# Tuning an Antibody Fv Against an Archaeal DUF424 Protein

Our starting design was an antibody Fv that sat against an archaeal DUF424 domain-containing protein, its long CDR-H3 running alongside a target strand. All structures and binding effects here came from computation, and none from measurement.

Target: MPIRMKVYHRGKETLVAAADADLIGKTFREGKLKIEVGKFYEGDVVTEEAFLDHLKLATIGNFVGKETIDAAKRGGYASDDGVLWIGGVPHAQYVLMIG

Starting design: VH: EVQLVESGGGLVQPGGSLRLSCAASGFTIENDYMNWVRQAPGKGLEWVGEIGRYSDGSTTHYAESVKGRFTISRDDSKNSLYLQMNSLKTEDTAVYYCARFNPFEGPVRLDGDTLDPWGQGTTVTVSS VL: DIVMTQTPLSLSVTPGQPASISCKSSQSLLSDGDAHWLNWVLQKPGQSPQRLIYEGSNRDSGVPDRFSGSGSGTDFTLKISRVEAEDVGVYYCMQTLDLTTFGQGTKLEIK

The predicted pose of the binder on its target:
């Protein structure tokens, strides 16, 4: 499954938004919660290696989909405790603590 | 439900002080950029200042018109944002809103909620 | 500071007709990821402001598809394809790239 990745810069923040390619453009619901996998995630197709290289510089990571989150876990940017499942789709976030 | 409620507005003389509060519910303010915005009678919106994420050291920034007179703070245990206003001037007369301006759109939310809520405002009148 | 300039400042439209509001920034609002840090906010009479469009062109939840945002770099446009009575209010463009600043506002009225 290809990973789609988009990098955002604002002030001192660097955000890596990434999602499984087949989720782009879809919305998933469970109860009152939803996940919208919109243009925020619609970036370049990247390898896992390129994805993890960008995460080395990130202050925030925002990940949707099993393949993307598994890749983030392998790099140490996500853990099982931080995964929220909505409508069968997982979401996880990475936040770099800056003192 | 995501909600912001401002309070503490009132009538004050020039040179006086007020402290505004903004209570948040439905989300935790410590990891969001929180803002104060004001609107003078019959005028447009004017940004007052921001406080950044706790994970980013809660850094504050202010509009030049209020720098040195206004202070933004956050009490994460009460999930509340504050605006301390000192040395008030007649041009500070406005409705004051608190708002979350999330710099990054996130995918998970309650169906029907906005990611960038605004409060309903509290009125500050500076008049002699 | 990034200065936001809106035109027109006032707009009077017959119901069912289109409306267009321009917003120009003093510097590019584009980030490395093709994101435009430009939002459109509507304040209806007697109400608090509410976001309509984020990142230049994305409609917020519950915003009718007659609203569209476009533009890039320094030049942005909000269009309403068919104005309805409920669309009255003041429209602001708003940048969030470097702190936050608002345009002067555009008051939309019905003829």
């Amino acid at each position: 499954m290809p990973i789609r990745m988009k990098v955002y810069h604002r002030g001192k923040e660097t955000l890596v938004a990434a999602a499984d390619a087949d989720l782009i453009g879809k919305t998933f619901r469970e109860g009152k919660l939803k996940i919208e996998v919109g243009k925020f995630y619609e970036g370049d197709v990247v390898t896992e290696e390129a994805f993890l290289d960008h995460l080395k510089l990130a202050t925030i990571g925002n990940f949707v989909g099993k393949e993307t989150i598994d890749a983030a876990k392998r790099g140490g940017y996500a853990s099982d405790d931080g995964v929220l499942w909505i409508g069968g789709v997982p979401h996880a976030q990475y936040v770099l603590m800056i003192g | 439900e995501v909600q912001l409620v401002e309070s503490g507005g009132g009538l004050v003389q020039p040179g006086g002080s007020l402290r505004l509060s903004c209570a948040a519910s439905g989300f935790t303010i410590e990891n969001d950029y929180m803002n104060w915005v004001r609107q003078a009678p019959g005028k447009g919106l004017e940004w007052v200042g921001e406080i950044g994420r706790y994970s980013d050291g809660s850094t504050t920034h202010y509009a030049e018109s209020v720098k040195g007179r206004f202070t933004i703070s956050r009490d994460d245990s009460k999930n509340s944002l504050y605006l301390q206003m000192n040395s008030l001037k007649t041009e500070d007369t406005a409705v004051y809103y608190c708002a979350r301006f999330n710099p990054f759109e996130g995918p998970v939310r309650l169906d029907g909620d906005t990611l960038d809520p605004w409060g309903q405002g509290t009125t500050v009148t500076v008049s002699s | 500071d990034i200065v936001m300039t809106q035109t027109p400042l006032s707009l009077s439209v017959t119901p069912g007709q289109p409306a267009s509001i321009s917003c120009k920034s003093s510097q590019s609002l584009l980030s490395d990821g093709d994101a435009h840090w430009l939002n459109w906010v509507l304040q209806k009479p007697g109400q608090s402001p509410q976001r309509l469009i984020y990142e230049g062109s994305n409609r917020d939840s519950g915003v009718p598809d007659r609203f569209s945002g476009s533009g890039s770099g320094t030049d942005f446009t909000l269009k309403i394809s068919r104005v309805e009575a409920e669309d009255v209010g003041v429209y602001y463009c708003m940048q969030t790239l470097d702190l936050t600043t608002f345009g002067q506002g555009t008051k939309l009225e019905i003829k």

Numbering is sequential along each chain. Heavy-chain P107, R109 and D111 made backbone hydrogen bonds to target E36, K34 and K32, while heavy-chain F104 and V108 met largely hydrophobic patches. Heavy-chain E50 and R53 formed salt bridges with target R10 and E13, and CDR-L1 rested against target Y8.

## Candidate 1

Introduced into the starting design, heavy-chain F104Y+V108L+R109K+G112A produced a large loss in predicted binding. F104 had nestled against target L15 and I60, and V108 against target I35, L84 and I86. Extra bulk may have crowded these patches, but no reliable pose emerged, and no single mutation could be blamed.

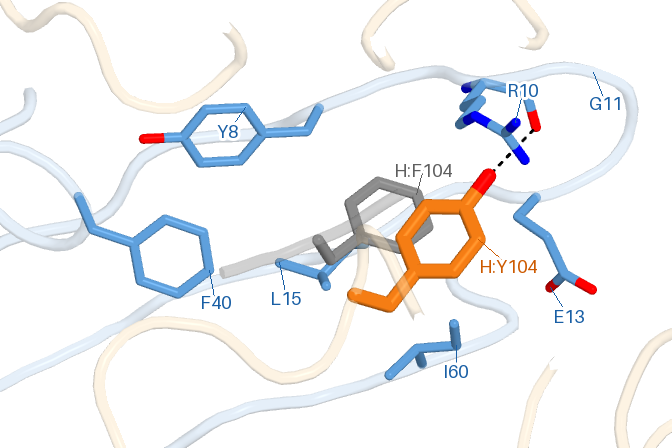
Heavy-chain F104Y, old side chain gray and new orange, with target E13, L15 and I60 in blue. Only one of the repeated predictions is pictured each time, with dashes for its possible hydrogen bonds; the text follows the consensus of the predictions, so the two can differ.

## Candidate 2

With heavy-chain Y33N+E50D+S55Q, predicted affinity decreased sharply relative to the current lead. The original residues had engaged target E13, R10 and M97, respectively. The new placement was uncertain, though the shorter N33 and D50 might have fallen short of their partners.

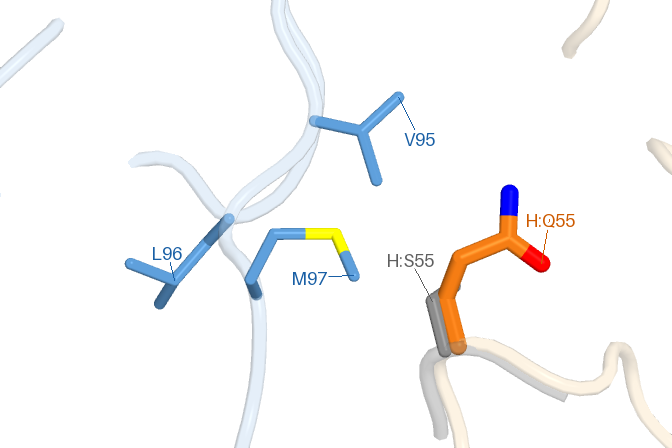
Heavy-chain S55Q beside target V95, L96 and M97.

## Candidate 3

On this prediction, heavy-chain Y33V made binding much weaker. Tyrosine had hydrogen-bonded to target E13. The complex could not be modelled confidently, but valine was perhaps too small to offer any replacement contact.

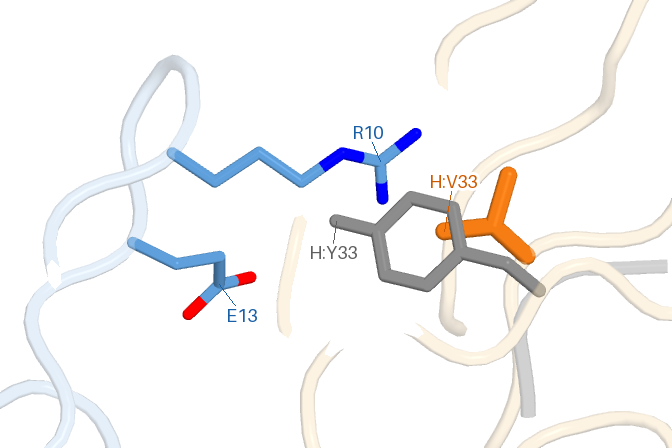
Heavy-chain Y33V near target R10 and E13.

## Candidate 4

The bottom line on heavy-chain F104M was much poorer predicted binding. The ring had lain against target E13, L15 and I60. Methionine gave no dependable pose, suggesting that a flexible hydrophobic chain could not replace a flat ring.

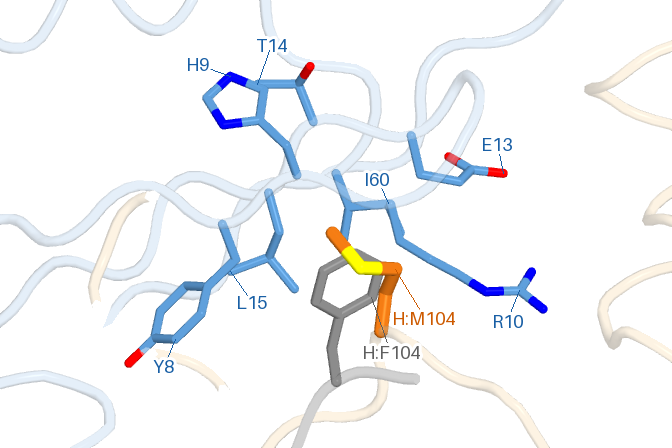
Heavy-chain F104M among target R10, E13, L15 and I60.

## Candidate 5

Introduced into the current lead, light-chain S31G produced a loss in computed binding. Serine had only grazed target Y8 and H9, and the new pose was uncertain, so contacts explained little. Glycine may have loosened the loop.

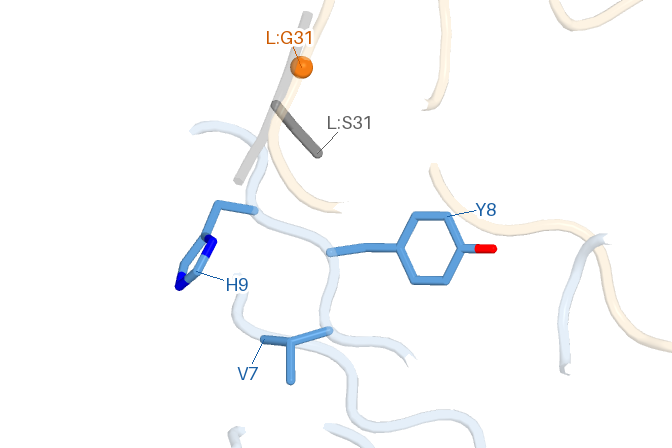
Light-chain S31G beside target V7, Y8 and H9.

## Candidate 6

With heavy-chain L110R, predicted affinity increased greatly, and this became the current lead. Curiously, leucine had packed against target K32 and L33, while arginine merely brushed them. Elsewhere, light-chain S31 and H36 replaced A35 against target Y8, and light-chain D32 moved from target H9 to K6. That resettling may have helped, since the local contacts did not explain the gain.

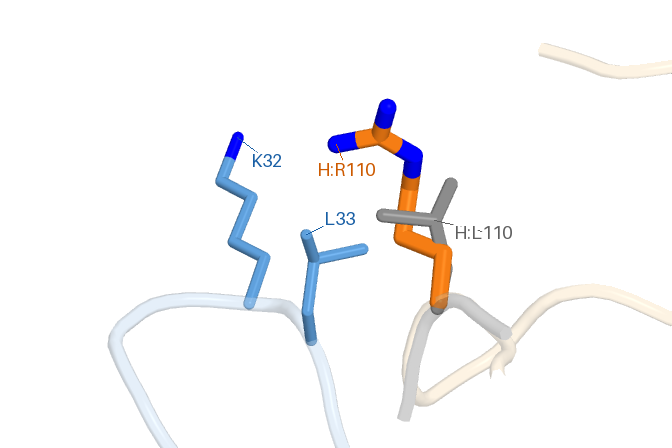
Heavy-chain L110R next to target K32 and L33.

## Candidate 7

On this prediction, heavy-chain E50Y+R53Y+R109W with light-chain H36V made binding far weaker. The heavy-chain mutations removed the charges that had paired with target R10, E13 and E36, and H36V removed a ring from target Y8 and F40. Any of these could have mattered, and no trustworthy pose remained.

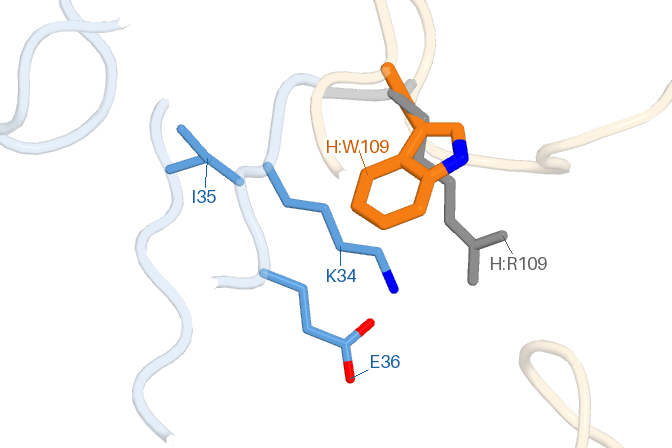
Heavy-chain R109W alongside target K34, I35 and E36.

## Candidate 8

The bottom line on heavy-chain R109E was essentially unaffected predicted binding, so arginine stayed. Glutamate kept the backbone bond and traded a salt bridge with target E36 for one with target K34. Heavy-chain D111 lost its own bridge to that lysine, so the changes plausibly cancelled.

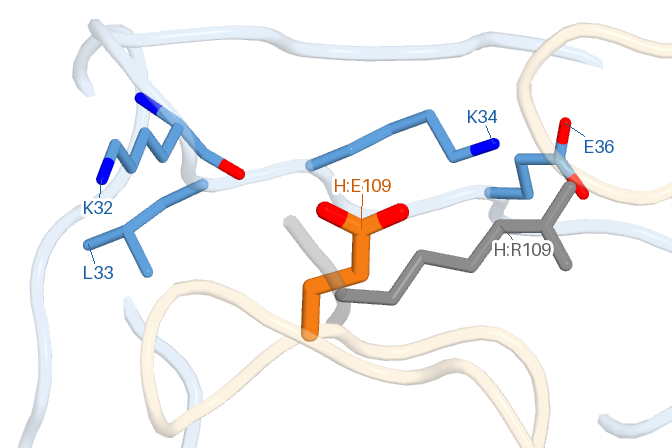
Heavy-chain R109E near target K34 and E36.

## Candidate 9

Placed in the current lead, heavy-chain R109P produced a large loss in modelled binding. Proline has no amide hydrogen, and the backbone bond to target K34 vanished, along with the bridge to target E36. Proline instead displaced heavy-chain V108 from target I35 and I86, suggesting that the loop had slipped out of register.

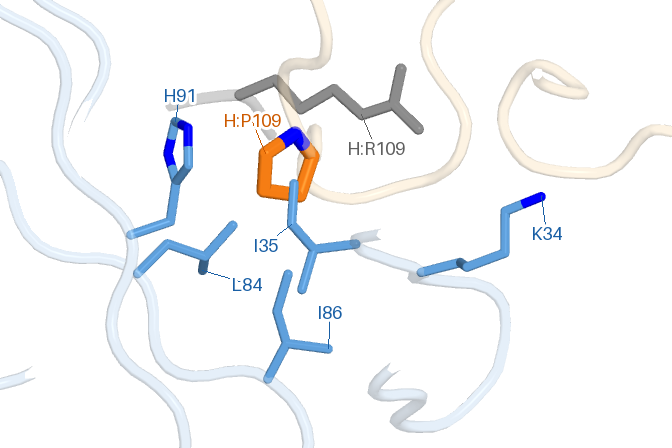
Heavy-chain R109P near target K34, I35 and I86, with the old binder laid onto the new pose.

## Candidate 10

With heavy-chain E105K, predicted affinity roughly matched the current lead, which was retained. Glutamate had only skimmed target F40, and lysine found no lasting partner, so charge here seemed to matter little.

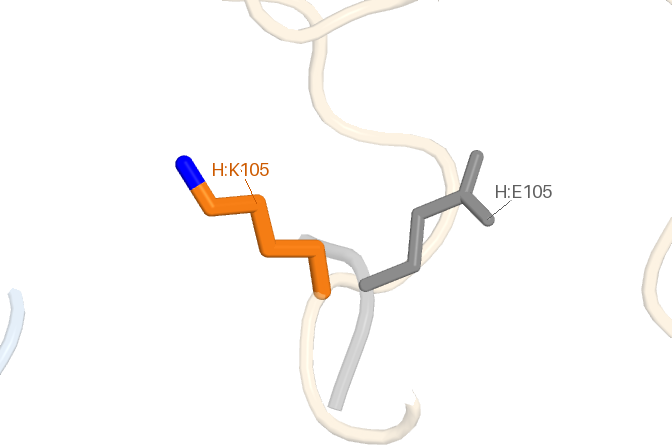
Heavy-chain E105K, with no target residue close enough to draw.

## Candidate 11

On this prediction, heavy-chain Y33K made binding much weaker. Tyrosine had both bonded to and leaned against target E13. Lysine might have paired with that glutamate, yet no convincing pose appeared. Repulsion from nearby target R10 was one possible reason.

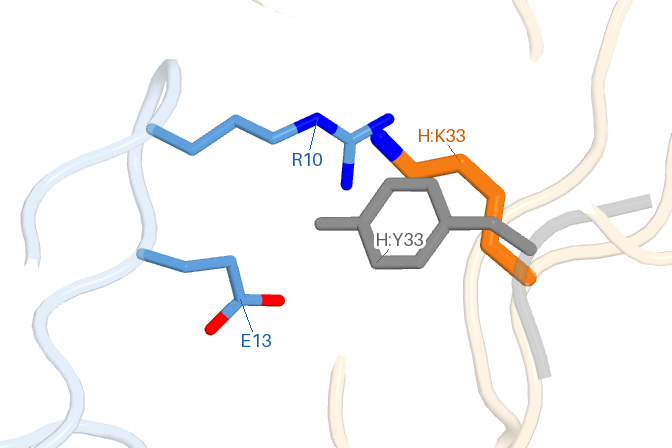
Heavy-chain Y33K beside target R10 and E13.

## Candidate 12

For heavy-chain R53A+R110Q+D111E, the bottom line was poorer predicted binding. E111 preserved the salt bridges to target R29 and K34, and Q110 rested on target L33. Alanine, however, gave up target E13 and I60, and heavy-chain S55 let go of target M97 and I98. A loosened CDR-H2 was a plausible cause, though not an isolated one.

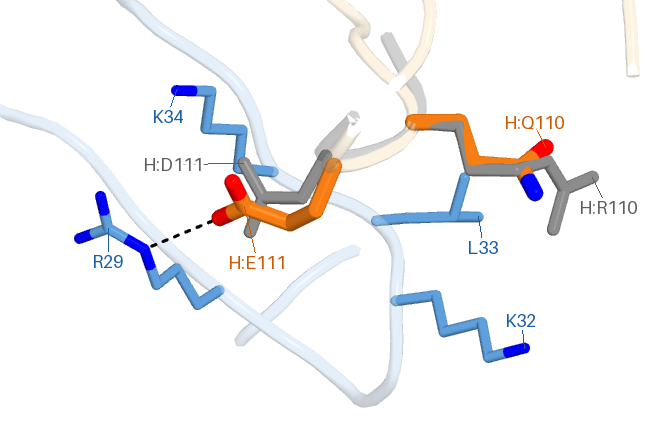
Heavy-chain R110Q+D111E with target R29, K32, L33 and K34.

## Candidate 13

Introduced together, heavy-chain D56K+E105L+R110K and light-chain H36W produced a loss in predicted binding. L105 and K110 made only glancing contacts, and W36 still met target Y8 and F40. Heavy-chain position 56 lost target I98, and neighbouring Y54 lost target M97, perhaps because target K12 repelled the new K56.

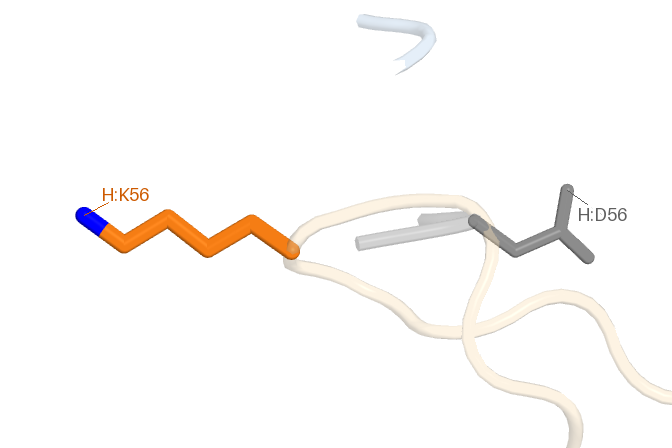
Heavy-chain D56K, with the old binder laid onto the new pose and no target residue within drawing range.

## Candidate 14

With heavy-chain F104K, computed affinity fell far below the current lead's. Phenylalanine had covered target R10, E13, L15 and I60. The pose was unresolved, but a positive charge probably suited neither the hydrophobic patch nor the arginine beside it.

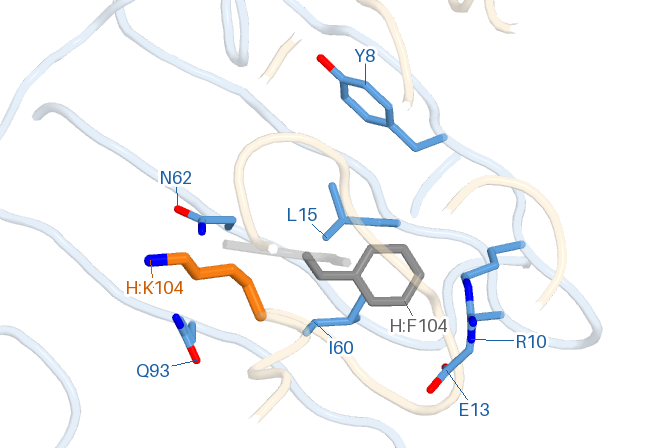
Heavy-chain F104K, laid onto the earlier pose, among target R10, E13, L15 and I60.

## Candidate 15

On this prediction, heavy-chain S55G+R109K with light-chain T96N made binding stronger, and all three were carried forward. G55 made backbone bonds to target G99 as well as I98, possibly through added flexibility. K109 kept its backbone bond to target K34, shedding both the close like-charge approach there and the bridge to target E36. N96 preserved a backbone bond to target R10, and heavy-chain R53, P107 and V108 gained contacts. The credit could not be divided.

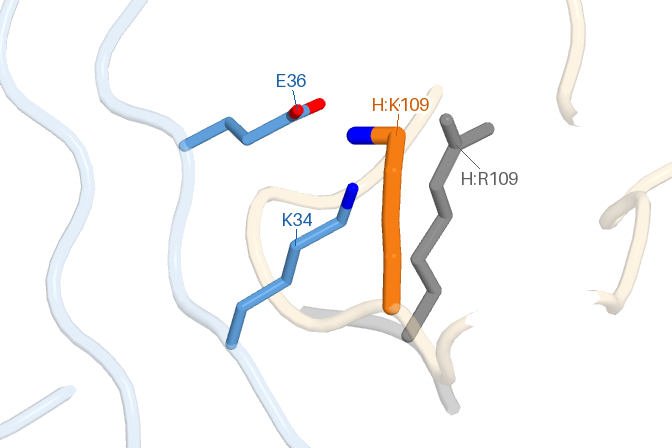
Heavy-chain R109K beside target K34 and E36.

## Candidate 16

The bottom line on heavy-chain Y33I+D56L with light-chain D32T+E55D was improved predicted binding, making this the current lead. L56 surrendered a salt bridge to target K12 but packed across target K12, E13, T59 and I98, removing a negative charge beside E13. I33 exchanged target E13 for packing against target R10, perhaps reaching where valine could not. Both light-chain positions lost contact, so the heavy-chain pair seemed the likelier source, though neither was tested alone.

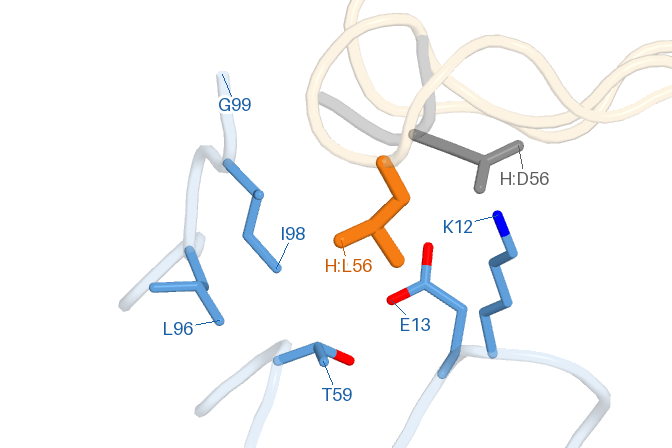
Heavy-chain D56L among target K12, E13, T59 and I98.

## Candidate 17

Introduced alone into the current lead, light-chain H36W produced a loss in predicted binding. Histidine had sat against target Y8 and F40. Here tryptophan held neither, and heavy-chain P107 lost target I35. The larger ring had kept both contacts in candidate 13, so its fit apparently depended on its surroundings.

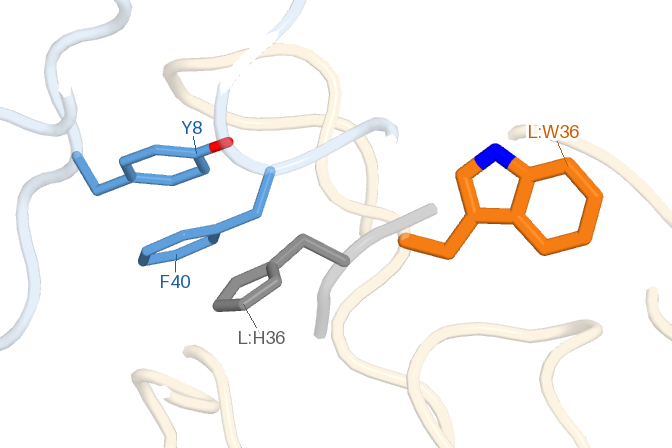
Light-chain H36W near target Y8 and F40.

## Candidate 18

With light-chain T32D+A35L+W37F, expected affinity about matched the current lead, which stayed. D32 gained hydrogen bonds to target H9, and both D32 and L35 met target Y8. However, F37 kept only target R10, and heavy-chain F104 lost target E13 and I60. Gains and losses appeared to balance.

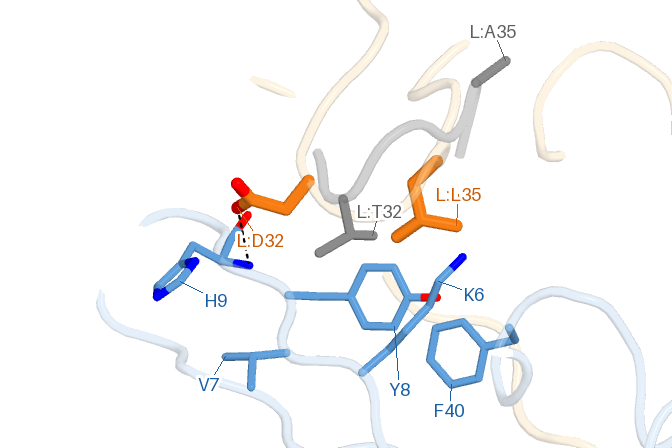
Light-chain T32D+A35L beside target K6, Y8, H9 and F40.

## The final design

The best design was candidate 16, predicted to bind far better than the start. It carried heavy-chain Y33I+S55G+D56L+R109K+L110R and light-chain D32T+E55D+T96N.

Final design: VH: EVQLVESGGGLVQPGGSLRLSCAASGFTIENDIMNWVRQAPGKGLEWVGEIGRYGLGSTTHYAESVKGRFTISRDDSKNSLYLQMNSLKTEDTAVYYCARFNPFEGPVKRDGDTLDPWGQGTTVTVSS VL: DIVMTQTPLSLSVTPGQPASISCKSSQSLLSTGDAHWLNWVLQKPGQSPQRLIYDGSNRDSGVPDRFSGSGSGTDFTLKISRVEAEDVGVYYCMQNLDLTTFGQGTKLEIK

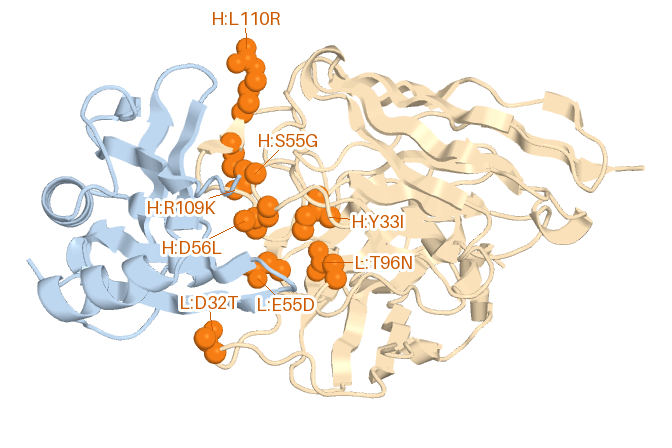
The whole final complex, target pale blue and binder pale orange, with mutated side chains as orange spheres.

So what did this target want? The predictions favored a CDR-H3 paired by its backbone to target K32, K34 and E36, with heavy-chain F104, P107 and V108 covering hydrophobic patches and D111 bridging to target R29. Heavy-chain position 109 accepted either charge, while 110 preferred arginine to leucine.

Around that core, the favored designs kept heavy-chain E50 and R53 opposite target R10 and E13, and light-chain H36 and W37 against target Y8. In combination with other mutations, glycine suited heavy-chain position 55, leucine 56 and isoleucine 33.

The predictions argued against proline at heavy-chain 109, methionine or lysine at 104, and valine or lysine at 33, and on the light chain, against glycine at 31 and tryptophan at 36.